Mutating a minibinder against HypC

The target was the bacterial hydrogenase assembly protein HypC.

Target sequence: MCLAVPMKVIEINGSLGMGEVGGVKREINLMLLSDIKIGEYVIVHAGSAIQKLDEAEAEKTLSLLREMVEKTNYFPSELLCMNYQ

Starting minibinder: SYDIVDRAKQIIEAEAPYLGIKIEIVAVEPEAKRLPDGRVVRIVSVKLRDKDGDPVTLYMAAHVNGKDVEDPEEEFVEAFAENRDALLKLRQ

The predicted pose of the binder on its target:
């Protein structure tokens, strides 16, 4: 079990889209979510967007995650996962 | 039996002082989602308060594939390098 990193939707093409965080871009399947718009944030796992996040909530979550990686060089292997598959 | 809520609390509570975050866990909410390919993912939303008392949610994910645990090490190693680098590029 690991912490998920929110991604911003930057492209939408039917049921597929592109997510982005910190310059890292990934193709994502949007089929499970309705009413997703460019600029909105999602939790993605195994290549699929599985939950929409409010923008303010996502920015707070990302700010906390960034603070965590800045303050320590230690990360247990179980703490960070990106929905990159 | 394995309780994903208790596990998420244990991980967050054990790691918070080490990660330099002040936390108060307010709620932990499990959910299961079925992926388009038929696999099931568990999401645990850990609702907490940050150092300013503001609400923040951390999201934890795990595969459910007829077992409590997939092999997370291989998936994590590749994702960790990209996640850490991406997070450091989010400037405050």
């Amino acid at each position: 079990m690991c912490l998920a990193v929110p991604m911003k939707v930057i492209e939408i093409n039917g049921s597929l889209g592109m997510g982005e965080v910190g310059g890292v871009k990934r193709e994502i399947n949007l089929m499970l979510l309705s009413d997703i718009k460019i600029g909105e944030y999602v939790i993605v796992h195994a290549g699929s967007a599985i939950q929409k996040l409010d923008e303010a909530e996502a920015e707070k979550t990302l700010s906390l995650l960034r603070e965590m990686v800045e303050k320590t060089n230690y990360f247990p292997s179980e703490l960070l996962c990106m929905n990159y598959q | 039996s394995y309780d994903i809520v208790d596990r998420a609390k244990q991980i967050i509570e054990a790691e918070a002082p080490y990660l330099g975050i002040k936390i108060e866990i307010v709620a932990v909410e499990p959910e299961a989602k079925r992926l388009p390919d038929g696999r099931v993912v568990r999401i645990v939303s850990v609702k907490l308060r940050d150092k300013d008392g503001d609400p923040v949610t951390l999201y934890m994910a795990a595969h459910v594939n007829g077992k409590d645990v997939e092999d997370p090490e291989e998936e994590f190693v590749e994702a960790f390098a990209e996640n850490r680098d991406a997070l450091l590029k989010l400037r405050q």

All structures here were computed, so every effect on binding is a prediction rather than a measurement.

The first variant carried the binder mutation Glu78→Ser. Predicted affinity was essentially unchanged, and the starting design remained the incumbent, the best so far. Neither side chain at this second-helix position made steady contact with HypC, which probably explains the indifference.

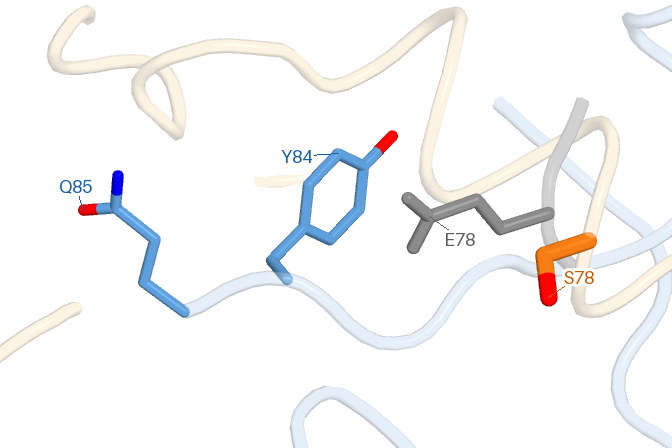
Glu78→Ser, with the old side chain gray, the new one orange, and target Tyr84 and Gln85 blue. Only one of the repeated predictions is pictured each time, with dashes for its possible hydrogen bonds; a bond that most other predictions lack is treated as absent in the text.

Tyr2→Val and Phe80→Met came next. Predicted affinity held level, and neither was kept. Position 2 gave up only a glancing contact with target Met1. In the second helix, methionine retained target Phe75 but lost target Leu80, suggesting that a flexible hydrophobic chain could roughly replace the ring.

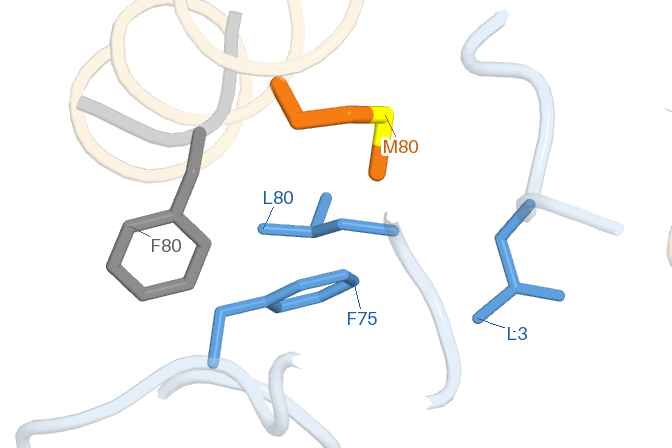
Phe80→Met with target Leu3, Phe75 and Leu80.

Pro72→Ala, in the second helix, was tried alone. Predicted affinity rose, making this variant the incumbent. Proline had made no steady contact and alanine only grazed target Cys2, so the benefit was probably indirect, perhaps because alanine constrains the backbone less. Elsewhere, binder Leu19 and Leu48 gained target Glu67 and Leu64, respectively, while some other contacts lapsed.

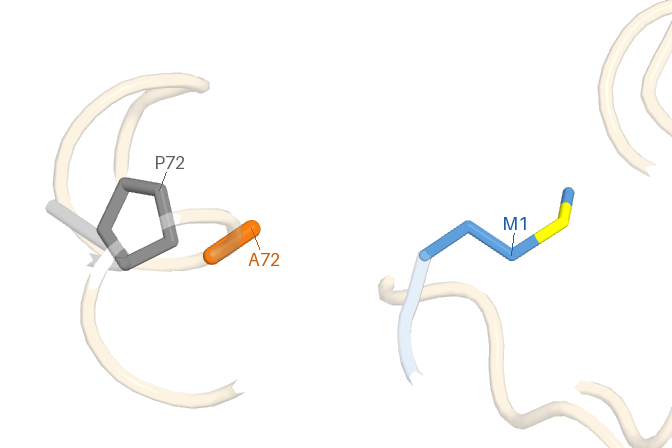
Pro72→Ala with target Met1.

The next variant combined Glu15→Arg and Phe76→Ile. It was expected to bind about as well as the incumbent, which stayed. In the first helix, position 15 traded a hydrogen bond to target Ser77 and contact with target Leu80 for contact with target Met68. Position 76 moved from target Cys2 to Leu80, so the exchanges may have balanced.

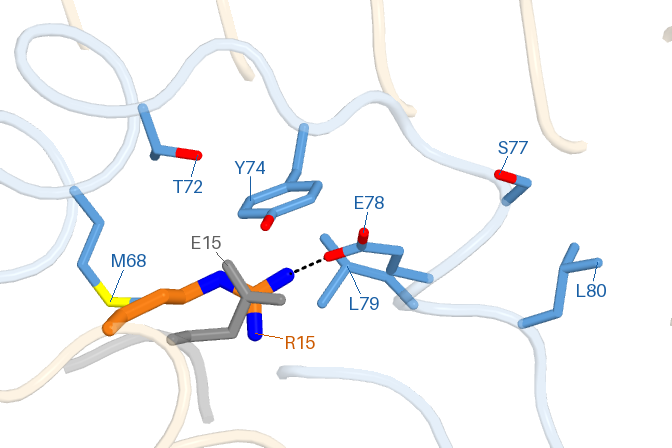
Glu15→Arg with target residues including Met68, Ser77 and Leu80.

Met60→Val and Ala61→Ser altered the fourth strand, which paired with HypC's N-terminal backbone. Predicted affinity was higher, and both joined the incumbent. Valine still lay against target Met1 and Leu3, though no longer Cys2. Serine preserved the backbone hydrogen bond with target Cys2 and added a hydrogen bond to target His45. A small hydroxyl suits a neighboring histidine, but neither mutation was tested alone.

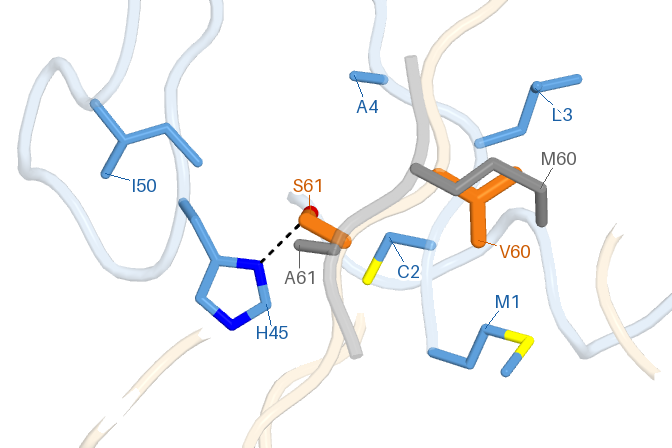
Met60→Val and Ala61→Ser with target Met1 through Ala4, His45 and Ile50.

Asp85→Glu lengthened an acidic side chain in the second helix. Predicted affinity barely moved, and the incumbent stood. The charge was conserved, and neither residue steadily engaged the target.

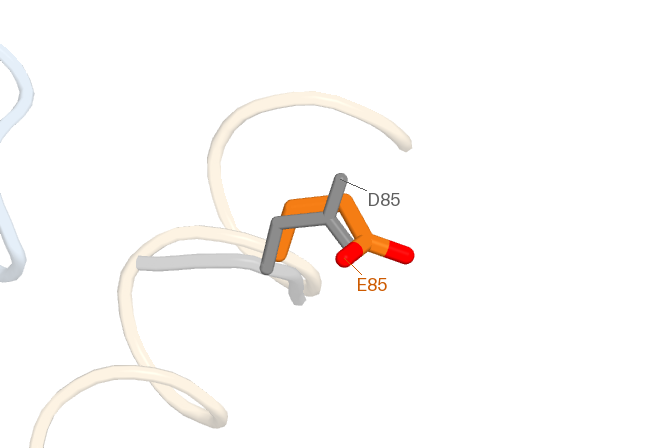
Asp85→Glu, with no target residue close enough to draw.

Ile21→Val was paired with Lys89→Met. This variant was expected to be a weaker binder and was dropped. Loop residue 21 still touched target Leu64, and helix residue 89 still touched target Gly22, so the contacts did not explain the decline.

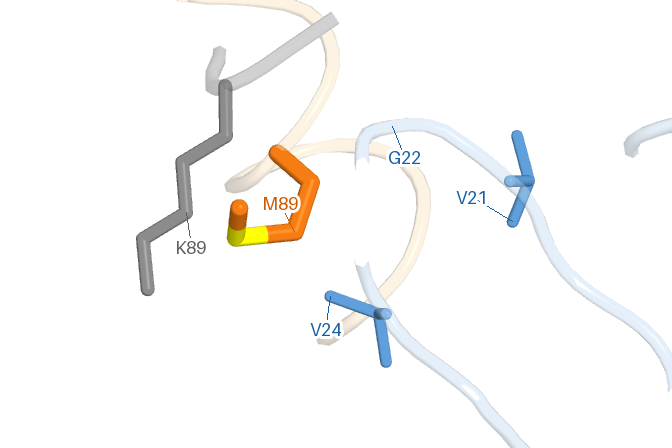
Lys89→Met with target Val21, Gly22 and Val24, the old binder overlaid on the new pose.

Glu73→Asp and Ala86→Ile both changed the second helix. Predicted affinity fell sharply, and neither was retained. Aspartate gained a hydrogen bond to target Tyr84, while isoleucine reached target Val5 and Met7 and left Gly22. However, the binder shifted, breaking the hydrogen bond from its Tyr59 to target Glu57 and the salt bridge from its Glu82 to target Arg26. Extra bulk at position 86 may have displaced it.

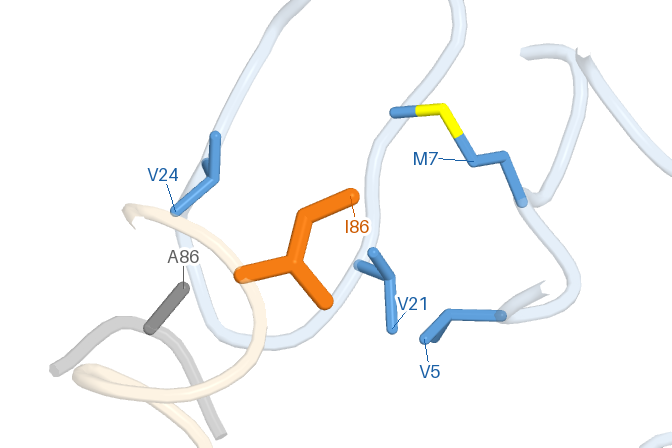
Ala86→Ile with target Val5, Met7, Val21 and Val24, the old binder overlaid on the new pose.

Ala86→Ile was then combined with Leu87→Phe. Predicted affinity was lower, leaving the incumbent in place. Isoleucine again lost target Gly22. Leucine had nestled among target Val5, Leu65 and Val69, whereas phenylalanine met target Val5 and Pro76 in a shifted pose. This hydrophobic surface may have lacked room for the larger pair.

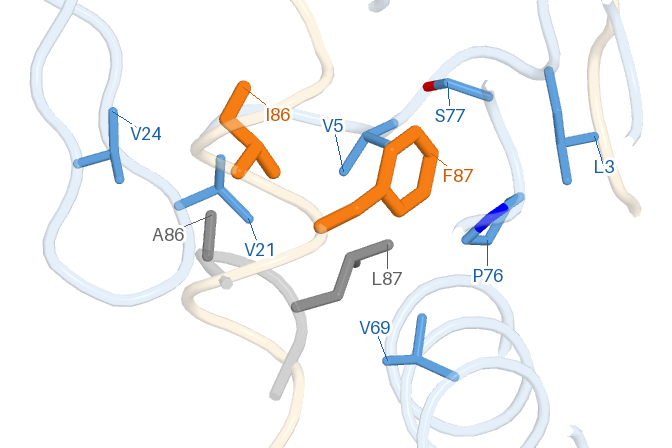
Ala86→Ile and Leu87→Phe with target residues including Val5, Val21, Val69 and Pro76, the old binder overlaid on the new pose.

Lys51→Leu and Val60→Thr followed. Predicted affinity was far lower, and the variant was set aside. No reliable binding arrangement emerged, so its contacts could not be read. Previously, the loop lysine had only brushed target Glu67, while valine had rested against target Met1 and Leu3. A hydroxyl among those nonpolar side chains could be costly, though the loop mutation may also have mattered.

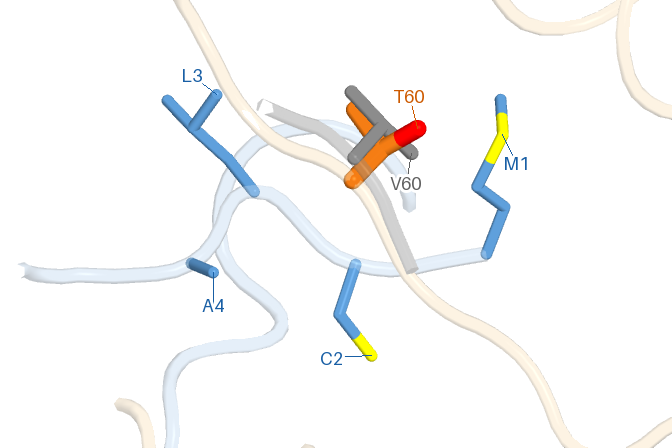
Val60→Thr with target Met1, Cys2, Leu3 and Ala4.

Another variant placed Val60→Phe and His63→Thr in the fourth strand. It was expected to be a stronger binder and became the incumbent. Phenylalanine contacted target Cys2 as well as Met1 and Leu3, plausibly covering that hydrophobic stretch more fully. Threonine gave up packing against target His45 but still hydrogen-bonded to it, and binder Asp50 gained a salt bridge with target Lys60. The mutations' contributions could not be separated.

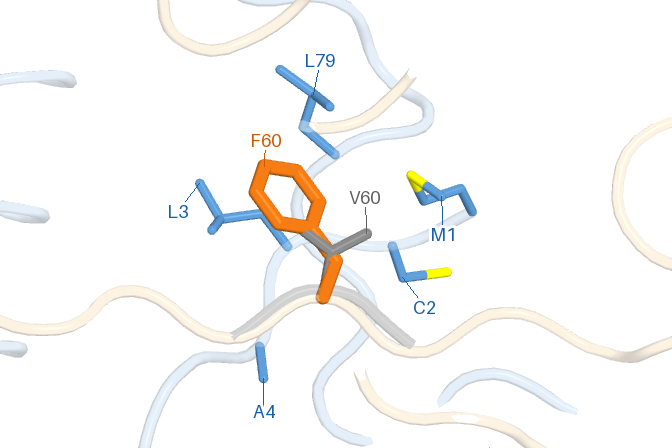
Val60→Phe with target Met1 through Ala4 and Leu79.

With Tyr18→Phe and Arg84→Glu, one in each helix, predicted affinity fell, and both were discarded. Tyrosine had leaned on target Thr72, whereas phenylalanine only skimmed target Lys71. Arginine had lain against target Val69, probably through its long hydrocarbon stem, and the shorter glutamate found no steady partner. Nearby, binder Leu87 lost target Leu65 and binder Leu88 lost target Val69.

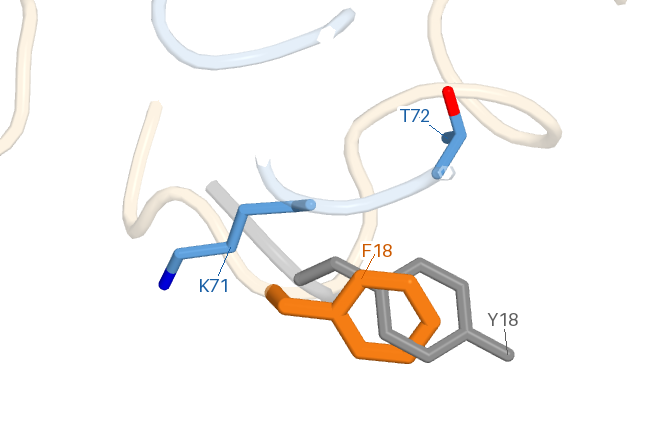
Tyr18→Phe with target Lys71 and Thr72.

Tyr59→Phe was tried with Ala86→Ile. Predicted affinity was lower, so the incumbent remained. In the fourth strand, phenylalanine kept the backbone bond with target Ala4 and contact with target Ile43 and Leu53, but lacked the hydroxyl that had bonded to target Glu57. Isoleucine touched target Val21 and Val24, as alanine had. The missing bond, the added bulk or both could have been responsible.

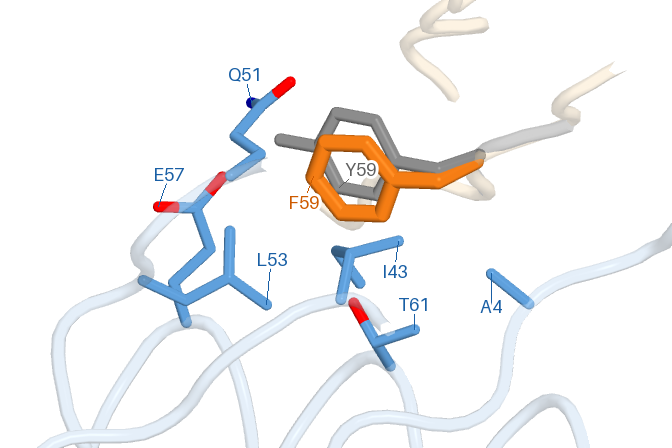
Tyr59→Phe with target residues including Ala4, Ile43, Leu53 and Glu57.

Arg7→Lys and Ile12→Pro changed the first helix. This variant was expected to be a much weaker binder and was not adopted. Position 7 lost target Met1, position 12 lost its faint contact with target Met68, and the pose moved. Proline cannot donate a backbone hydrogen bond, so it may have distorted the helix.

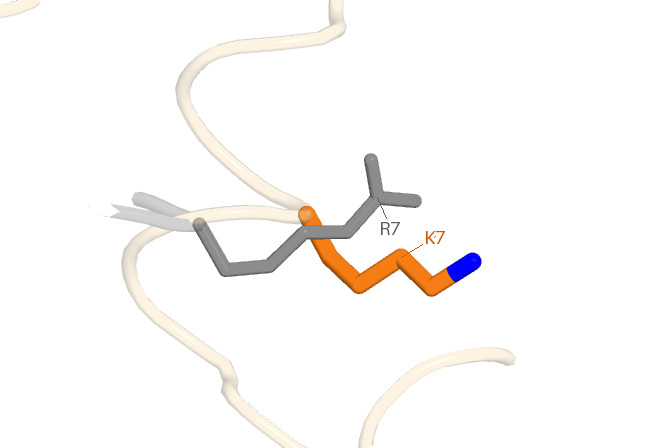
Arg7→Lys, the old binder overlaid on the new pose, with no target residue close enough to draw.

Tyr59→Phe was next paired with Leu87→Gln. Predicted affinity fell steeply, and the incumbent stayed. The hydrogen bond to target Glu57 disappeared again. Glutamine also held none of leucine's contacts with target Val5, Leu65, Val69 and Leu80, suggesting that a polar amide suited this hydrophobic patch poorly.

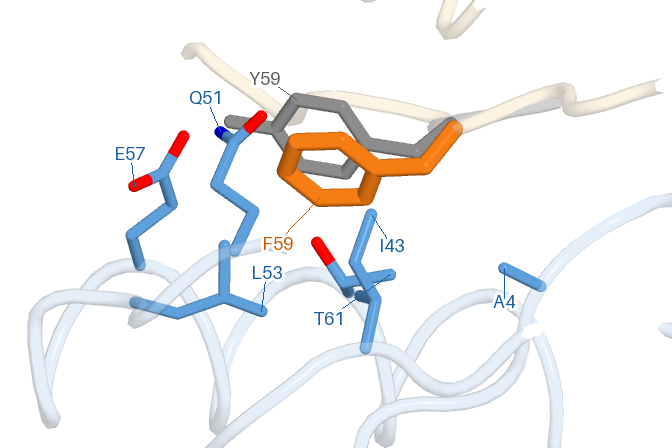
Tyr59→Phe with target Ala4, Ile43, Gln51, Leu53, Glu57 and Thr61.

Leu35→Lys in the second strand accompanied Leu88→Ile in the second helix. Predicted affinity was much lower, and neither was kept. Lysine lost leucine's light contacts with target His45, Ser48 and Ile50, while isoleucine retained target Val69 but lost Glu70. A new charge at the interface edge or a β-branched residue in a helix might have hurt, but these modest contact changes did not clearly explain so large a drop.

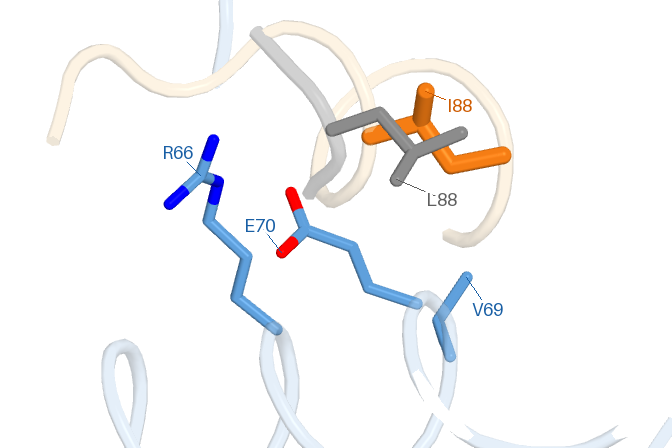
Leu88→Ile with target Arg66, Val69 and Glu70.

The best design overall carried Met60→Phe (by way of valine), Ala61→Ser, His63→Thr and Pro72→Ala. Its predicted affinity was far higher than the starting design's, and its interface was modeled with confidence.

Final minibinder: SYDIVDRAKQIIEAEAPYLGIKIEIVAVEPEAKRLPDGRVVRIVSVKLRDKDGDPVTLYFSATVNGKDVEDAEEEFVEAFAENRDALLKLRQ

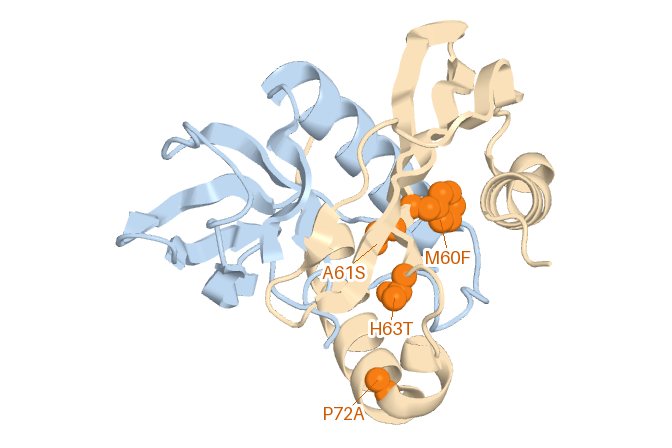
The final complex, with HypC pale blue, the binder pale orange and the mutated side chains as orange spheres.

Against HypC, the predictions favored a binder strand whose positions 59 and 61 paired with the backbone of target Ala4 and Cys2. Along it, they preferred tyrosine at 59 to reach target Glu57, a hydrophobic residue such as phenylalanine at 60 to cover target Met1 through Leu3, and small hydroxyl side chains at 61 and 63 beside target His45. Binder Asp50 and Asp54 complemented target Lys60, though neither was varied.

In the second helix, the predictions favored alanine at 72, a small residue at 86 against target Val21 and Val24, and leucine at 87 in the patch around target Val5, Leu65 and Val69, flanked by binder Arg84 and Leu88. They argued against polar residues at 60 or 87, extra bulk at 86 and 87, removal of the binder's Tyr59 hydroxyl, lysine at 35 and proline within the first helix. Each of these cautions came from paired mutations and so remained an inference.